Side-chain changes in an antibody Fv against a phage tail tube assembly chaperone

The starting design was an antibody Fv: VH: EVQLVESGGGLVQPGGSLRLSCAASGFDFSYSSMNWVRQAPGKGLEWVGEIYSNFFAGTTHYAESVKGRFTISRDDSKNSLYLQMNSLKTEDTAVYYCARANLLFGPGGPVTVFKNPWGQGTTVTVSS VL: DIVMTQTPLSLSVTPGQPASISCKSSQSLEILDIFTALNWVLQKPGQSPQRLIYEASKRDSGVPDRFSGSGSGTDFTLKISRVEAEDVGVYYCMQSKTLPTFGQGTKLEIK

Its target was a phage tail tube assembly chaperone from Oenococcus oeni, or possibly one domain of it: MKILVKEFQEKPFEVPSSNRNVKKSLKIQISMNEADDIKDKSPLEIFKIRESNLDEMKIFIVETLRLNPKQIEKYDDLDVYSQIPSIAGHISGRLLGVPEDVFQKSVEEADKAKK

Co-folded model of the target and the binder:
Amino acid sequence: MKILVKEFQEKPFEVPSSNRNVKKSLKIQISMNEADDIKDKSPLEIFKIRESNLDEMKIFIVETLRLNPKQIEKYDDLDVYSQIPSIAGHISGRLLGVPEDVFQKSVEEADKAKK
Amino acid sequence: EVQLVESGGGLVQPGGSLRLSCAASGFDFSYSSMNWVRQAPGKGLEWVGEIYSNFFAGTTHYAESVKGRFTISRDDSKNSLYLQMNSLKTEDTAVYYCARANLLFGPGGPVTVFKNPWGQGTTVTVSS
Amino acid sequence: DIVMTQTPLSLSVTPGQPASISCKSSQSLEILDIFTALNWVLQKPGQSPQRLIYEASKRDSGVPDRFSGSGSGTDFTLKISRVEAEDVGVYYCMQSKTLPTFGQGTKLEIK
Repeated sequence: MKILVKEFQEKPFEVPSSNRNVKKSLKIQISMNEADDIKDKSPLEIFKIRESNLDEMKIFIVETLRLNPKQIEKYDDLDVYSQIPSIAGHISGRLLGVPEDVFQKSVEEADKAKK
Repeated sequence: EVQLVESGGGLVQPGGSLRLSCAASGFDFSYSSMNWVRQAPGKGLEWVGEIYSNFFAGTTHYAESVKGRFTISRDDSKNSLYLQMNSLKTEDTAVYYCARANLLFGPGGPVTVFKNPWGQGTTVTVSS
Repeated sequence: DIVMTQTPLSLSVTPGQPASISCKSSQSLEILDIFTALNWVLQKPGQSPQRLIYEASKRDSGVPDRFSGSGSGTDFTLKISRVEAEDVGVYYCMQSKTLPTFGQGTKLEIK
């Protein structure tokens, strides 16, 4: 399937809807959900969970899009609290059957929130 | 600290309308899916419906028992969730809880992952 | 809708003794053999519901290790190894693979 991630290139990425990519997508969504579940955890535990989730999102994005070294440099400059989770959610959501129209609408809502 | 506070419950006649609110704090409401769950007197829990984050089009789903009569909405600027209840029936008598959730997007559609805590509930009584 | 069936619907247990609650779903709750969309929810007397167990076997924060969840597919079990007075309440299994549905609840009381 074609997934546009403007942060890395102008053309859509060609991402196979393989069993491997679909399973990776569900795994990253589970990881992102668990990273939000911090009730009754110590600050050290929270730090370790969030650091692990950031590492997992990087691996997922880099491998699934097959980023080249220049695109990985662009990745390292992205906002870890907003841009990276948004990209991971977009790729994984599309691979899990979420229509692209949902993500176009979410970009519009994010732009309104900035105002 | 996460808090969810429901309000707007009360006594209403069959066929009437009522609007519930849920005020949220202590988490990023704009990224959360929100849910209503009810409990009739002496009965178990029943899921009522959900609304996705506006980042996911604010899509709503409802239990068959309330579809067409209840409407869920949200106002992210006020960190508030709403339940508009129309054409109320005596079987709608319950304590109504709000709960936040994350979504996992699976191959068969979204999967709701409820989070703790839930709200304290607001009581709706539908009686002649 | 996925139907959730709990047994028993009530338990009366001597403190310190084990308790076991069964939950069966009308359809498999497995997703890609990675995620099990089965939860256990406790409502203590006069309190709001709270999730205890997620993904069939994972304890939420602050849940004592005397609580354990097990099972897969359509058959699930919640066990309490040694029941304490604070464990009284109504236990629900709940699926979230589709639109969420709850079991009937199991009321746990102390003898």

All structures and outcomes described here are a model's predictions, unverified by experiment. Numbering is sequential along each chain; binder residues are marked VH or VL, and unmarked ones are the target's.

The Fv sat along the target's helical stretch from Lys23 to Glu34. Hydrophobic CDR-L1 side chains covered Lys23, Leu26, Lys27 and Ile30, while CDR-H3 met Gln29, Ile30, Asn33, Leu96 and Val98. On the flanks, CDR-L2 reached the loop around Lys39, and CDR-H2 rested on helical residues from Val102 to Ala110. Each mutant was compared with the parent, meaning the best design so far, and only a superior mutant passed its changes on.

1. VH Gly106→Arg, VL Phe35→His and VL Ser61→Ala were together predicted to be deleterious. In the parent, VH Gly106 grazed Leu96, VL Phe35 lay against Ile30, and VL Ser61 hydrogen-bonded to the Lys39 backbone. The mutant could not be placed reliably, perhaps because polar groups faced hydrophobic ones or because the serine hydroxyl was gone.

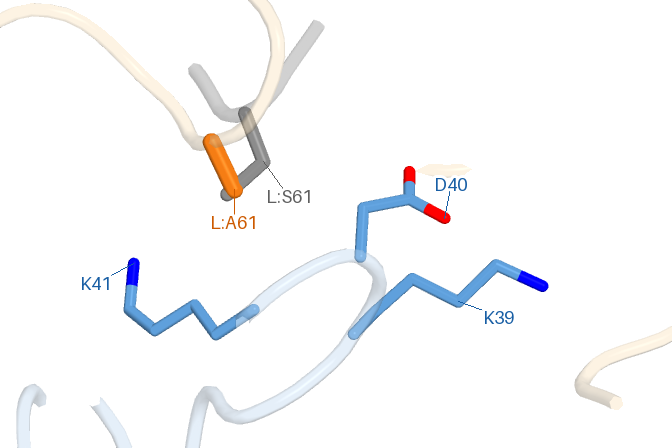
VL Ser61→Ala beside Lys39, Asp40 and Lys41, with the old side chain gray, the new one orange and target residues blue. Only one of the repeated predictions is pictured each time, with dashes for its possible hydrogen bonds; only those that persist from model to model count as bonds in the text.

2. With VH Asn102→Gln, VH Val113→Ile and VH Asn116→Gly, the mutant was inferior by the score. Of these CDR-H3 residues, VH Asn102 had hydrogen-bonded to Asn33, VH Val113 had brushed it, and VH Asn116 had lacked a lasting contact. No dependable pose emerged; a longer amide or a looser loop may have disturbed the fit.

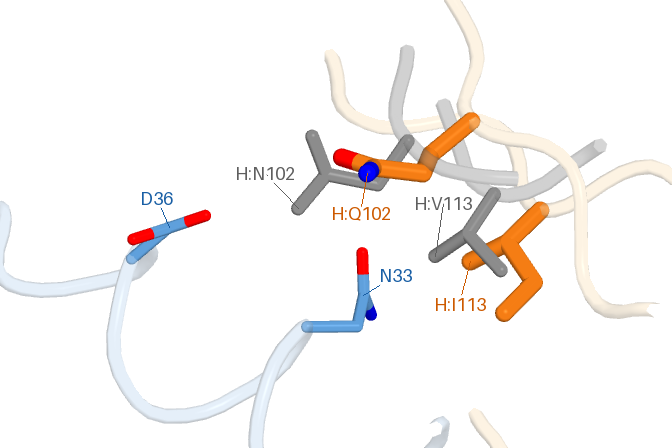
VH Asn102→Gln and VH Val113→Ile near target Asn33 and Asp36.

3. Pairing VH Asn102→Met with VH Val113→Phe was predicted to be deleterious. The mutant's placement was uncertain, but methionine cannot reproduce the amide's hydrogen bond to Asn33, and phenylalanine may have crowded that polar spot.

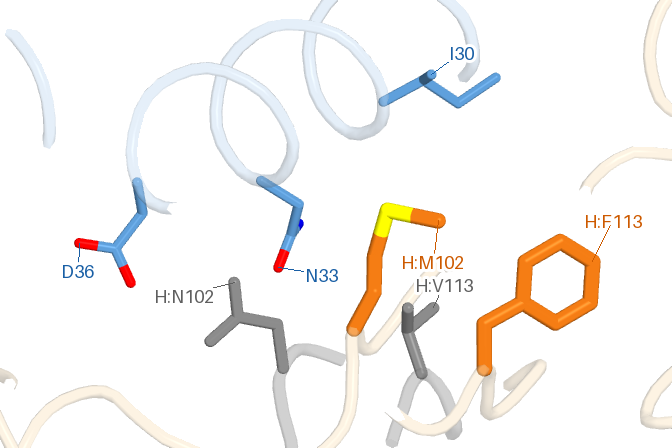
VH Asn102→Met and VH Val113→Phe with target Ile30, Asn33 and Asp36.

4. VH Asn54→Asp, VH Phe55→Pro and VL Ile31→Phe gave an inferior score. The model found no convincing arrangement. Aspartate may have repelled Glu109, proline removed the ring that had covered Ser106, Glu109 and Ala110, and VL Phe31 may have been too bulky beside Leu26.

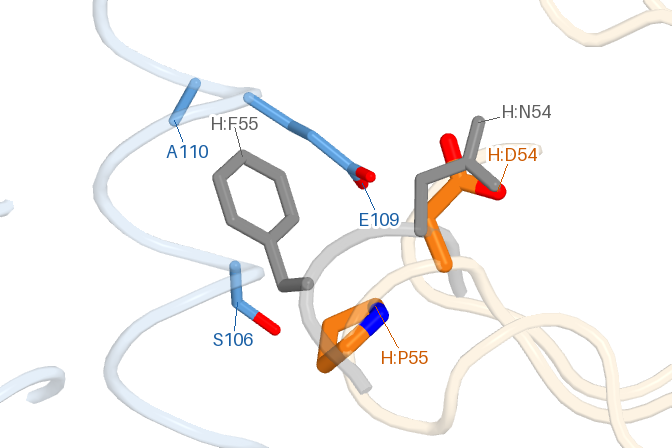
VH Phe55→Pro and VH Asn54→Asp with target Ser106, Glu109 and Ala110.

5. The combination of VH Phe105→Pro, VH Val111→Ile and VL Phe35→Tyr was predicted to be beneficial and became the parent. VH Pro105 kept the packing against Gln29, Leu96 and Val98 but lost the backbone hydrogen bond to Gln29. VL Tyr35 stayed on Ile30, VH Ile111 grazed Leu26, and VH Phe55 gained Val102 and Phe103 as VH Phe56 left Val102. Proline may have stiffened CDR-H3, although its effect was not isolated.

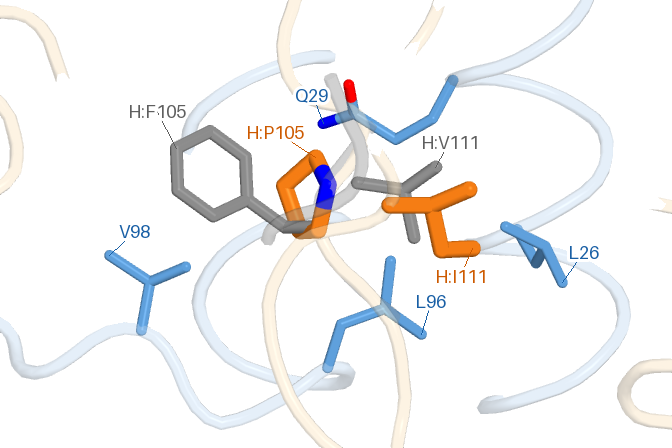
VH Phe105→Pro and VH Val111→Ile among target Leu26, Gln29, Leu96 and Val98.

6. VH Ser53→Pro with VL Ile34→Val was superior by the score, and both were carried forward. The smaller VL Val34 still covered Lys23, Leu26 and Lys27, and VH position 53 made no stable contact either way. In CDR-H1, VH Tyr31 gained a hydrogen bond to the Ser106 backbone and packing against Glu109 and Ala110, while VH Phe55 left Val102 and Phe103. The proline possibly reshaped these neighboring loops.

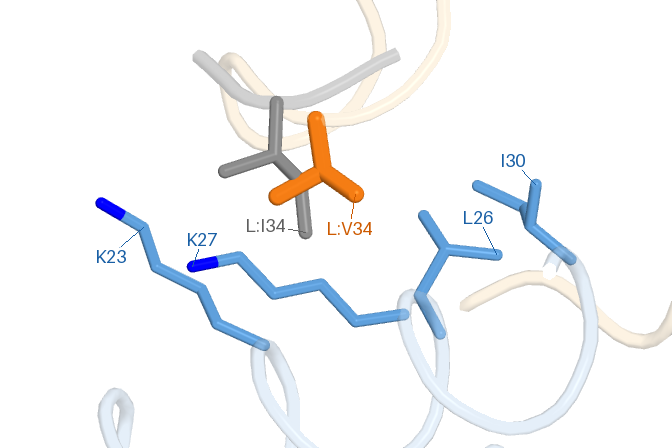
VL Ile34→Val with target Lys23, Leu26, Lys27 and Ile30.

7. VL Leu32→Ile and VL Tyr35→Thr were jointly predicted to be strongly deleterious. The leucine had rested on Val22, Lys23 and Leu26, and the tyrosine on Ile30. The mutant had no trustworthy pose. Both replacements branch close to the backbone, and threonine is far shorter than tyrosine, so CDR-L1 may no longer have fitted the helix.

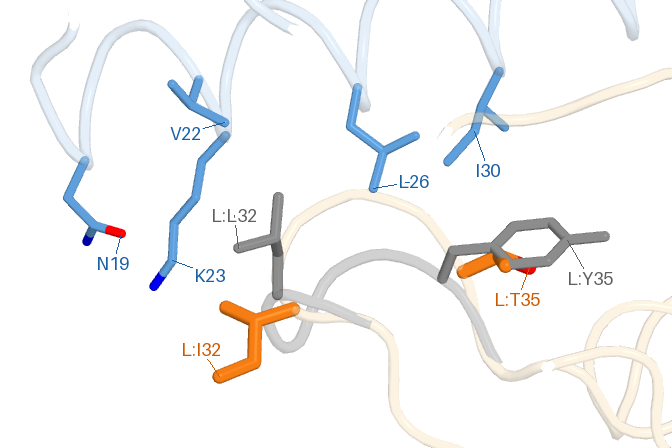
VL Leu32→Ile and VL Tyr35→Thr, laid onto the parent's pose, with target Asn19, Val22, Lys23, Leu26 and Ile30.

8. The changes VH Pro105→Phe and VL Val34→Ile, both returns to starting residues, produced an inferior score. Phenylalanine met Gln29, Leu96 and Val98 as proline had, and isoleucine kept valine's partners. The contacts did not explain the difference.

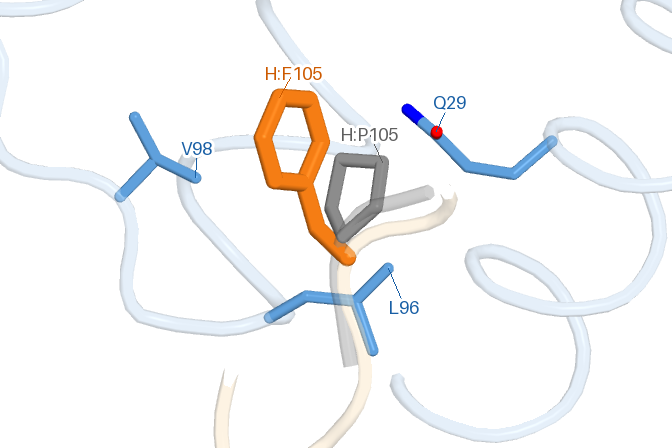
VH Pro105→Phe beside target Gln29, Leu96 and Val98.

9. For VL Val34→Gln with VL Ser61→Ala, the predicted effect was deleterious. Glutamine retained Lys23 and Leu26 but lost Lys27. Alanine, lacking a hydroxyl, gave up the hydrogen bond to the Lys39 backbone and only skimmed Asp40. A new salt bridge from VL Asp33 to Lys23 apparently did not compensate.

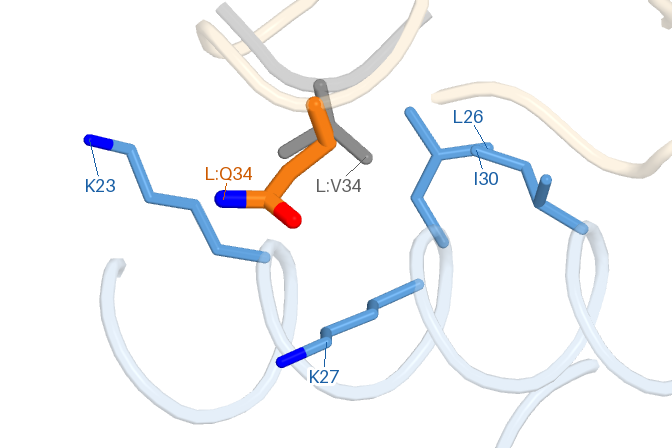
VL Val34→Gln with target Lys23, Leu26, Lys27 and Ile30.

10. VH Asn102→Thr plus VH Ile111→Leu was predicted to be neutral, leaving the parent in place. Threonine preserved the hydrogen bond to Asn33, suggesting that another small polar side chain could serve there. VH Leu111 lost only a glancing contact with Leu26.

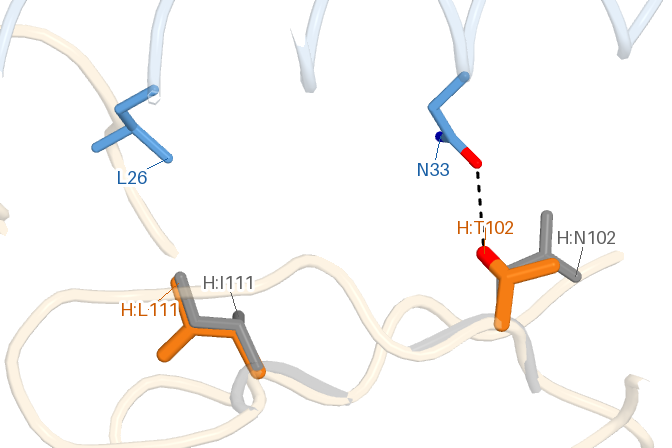
VH Asn102→Thr and VH Ile111→Leu with target Leu26 and Asn33.

11. The mutant carrying VH Pro105→Tyr and VL Val34→Ile was inferior by the score. Both positions kept their partners, although VH Tyr31 no longer lay against Glu109. The aromatic ring reached nothing beyond Gln29, Leu96 and Val98 and may have cost proline's rigidity, but the isoleucine could equally have been responsible.

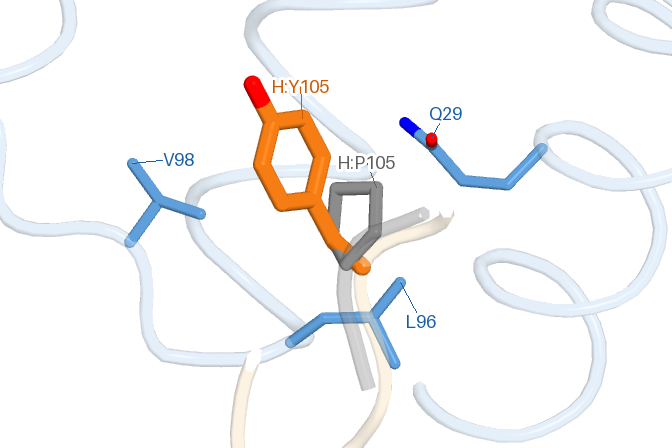
VH Pro105→Tyr beside target Gln29, Leu96 and Val98.

12. Together, VH Pro53→Glu, VH Ala57→Asp and VH Ile111→Val were neutral by the score and were not retained. VH Asp57 formed a new salt bridge with Lys105, while VH Glu53 and VH Val111 made no lasting contact. VH Phe55 regained Val102 and Phe103, but VH Tyr31 released Ser106, Glu109 and Ala110, so gains and losses may have cancelled.

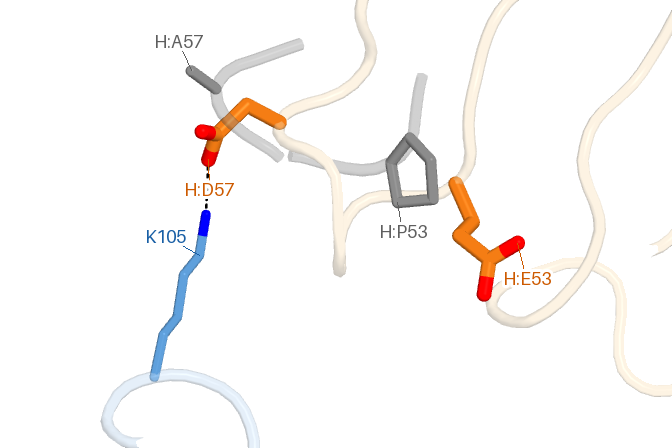
VH Ala57→Asp and VH Pro53→Glu with target Lys105.

13. VH Leu104→Tyr with VH Gly106→Leu was predicted to be deleterious. Tyrosine kept Leu26, Gln29 and Ile30 and added packing and a hydrogen bond at Asn33; VH Leu106, like glycine, only brushed Leu96. VL Leu32 lost Val22. Despite the added contacts, a large, partly polar ring may have suited this central site less well than leucine.

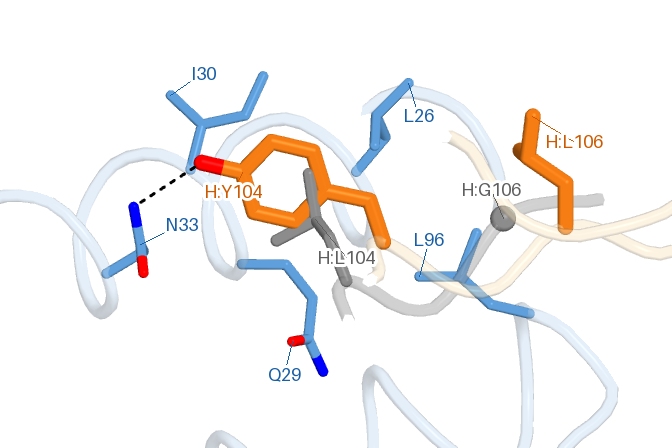
VH Leu104→Tyr and VH Gly106→Leu among target Leu26, Gln29, Ile30, Asn33 and Leu96.

14. Combining VH Tyr31→Ser and VH Pro105→Phe gave an inferior score. The tyrosine had hydrogen-bonded to the backbone of Ser106 and Ala110 and lain across both and Glu109; the short serine kept none of this. VH Phe105 recovered its backbone hydrogen bond to Gln29, which apparently was not enough.

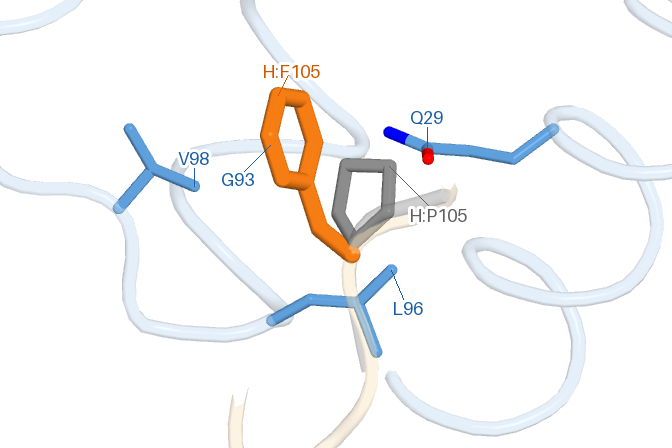
VH Pro105→Phe with target Gln29, Gly93, Leu96 and Val98.

15. VH Tyr31→Ser alongside VH Pro107→Phe was predicted to be deleterious. VH Phe107 settled against Val22 and Leu96, where proline had only grazed the latter, but serine again lost the helix around Ser106. This shared loss suggested that VH Tyr31 mattered, though neither mutant changed it alone.

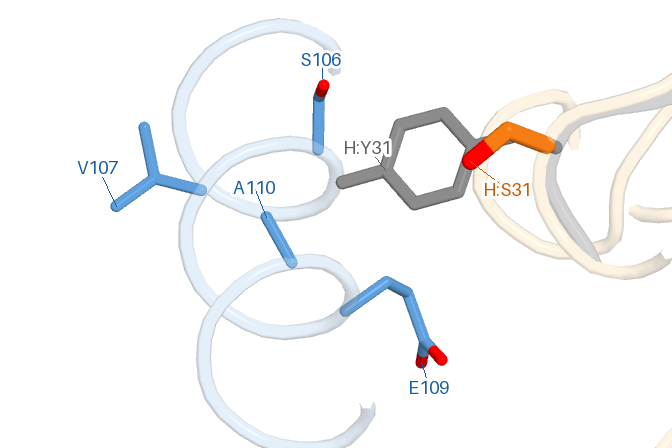
VH Tyr31→Ser beside target Ser106, Val107, Glu109 and Ala110.

16. With VH Gly106→Leu and VH Thr112→Pro, the mutant was superior by the score and became the parent. VH Leu106 packed against Leu26, replacing glycine's faint contact with Leu96, while VH position 112 stayed off the target. VH Ser30 reached Glu109, VH Lys115 hydrogen-bonded to Asn33, and VL Asp33 formed a salt bridge with Lys23, although VL Leu32 left Val22 and Lys23. The same leucine had missed Leu26 in mutant 13, so its placement probably depended on the surrounding loop.

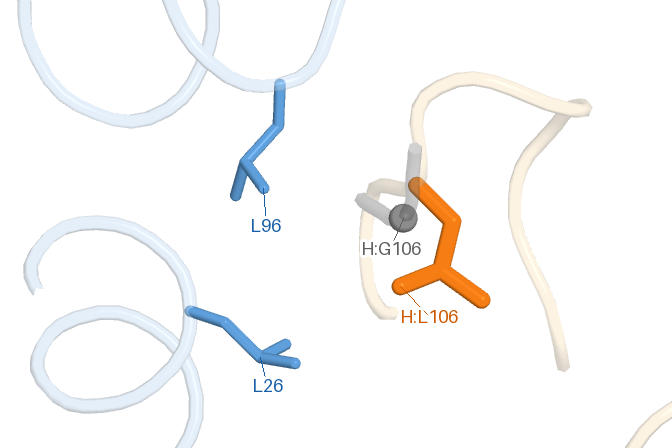
VH Gly106→Leu with target Leu26 and Leu96.

17. VH Asn54→Lys and VH Gly108→Asp were predicted to be neutral as a pair, and the parent stood. Neither position engaged the target before or after, so the new charges probably faced solvent. Elsewhere, VL Ser61 traded packing against Asp40 for a hydrogen bond to Asp37.

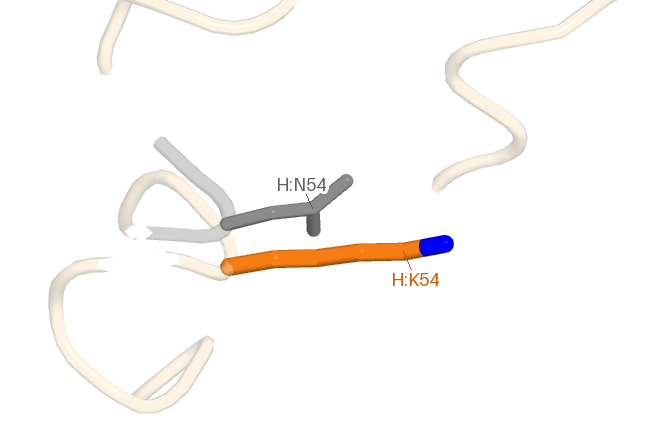
VH Asn54→Lys, with no target residue close enough to be drawn.

The best design overall was mutant 16: VH: EVQLVESGGGLVQPGGSLRLSCAASGFDFSYSSMNWVRQAPGKGLEWVGEIYPNFFAGTTHYAESVKGRFTISRDDSKNSLYLQMNSLKTEDTAVYYCARANLLPLPGGPIPVFKNPWGQGTTVTVSS VL: DIVMTQTPLSLSVTPGQPASISCKSSQSLEILDVYTALNWVLQKPGQSPQRLIYEASKRDSGVPDRFSGSGSGTDFTLKISRVEAEDVGVYYCMQSKTLPTFGQGTKLEIK

It carried VH Ser53→Pro, VH Phe105→Pro, VH Gly106→Leu, VH Val111→Ile, VH Thr112→Pro, VL Ile34→Val and VL Phe35→Tyr. It was far superior to the start by the score, and its interface was predicted with moderate confidence.

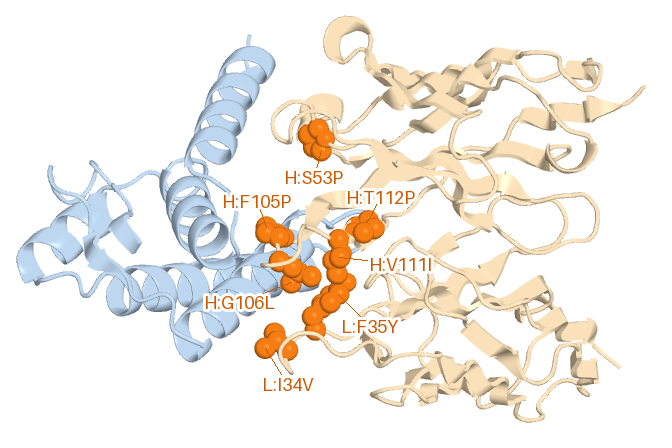
The final complex, with the target pale blue, the binder pale orange and side chains that differ from the start as orange spheres.

The predictions favored compact hydrophobic cover for Leu26, Ile30 and their neighbors: leucines at VH 104, VH 106 and VL 32, valine at VL 34, and tyrosine at VL 35. They also favored designs with proline at VH 105, against Leu96 and Val98, and at VH 53 and VH 112, where it may have steadied the loops. Because changes came in groups, these individual preferences remain inferences.

Around that core, the favored design held VH Tyr31 against Ser106 and Ala110, a small hydrogen-bonding residue at VH 102 for Asn33, and the VL Ser61 hydroxyl at the Lys39 backbone. Salt bridges joined VL Asp33 to Lys23, VL Lys58 to Glu34, and VL Arg51 and VH Lys115 to Asp37. The predictions argued against shrinking VH Tyr31 or VL Tyr35, lengthening VH Asn102, stripping the VL Ser61 hydroxyl, or placing aromatic rings at VH 104 and VH 105, even where a ring added contacts.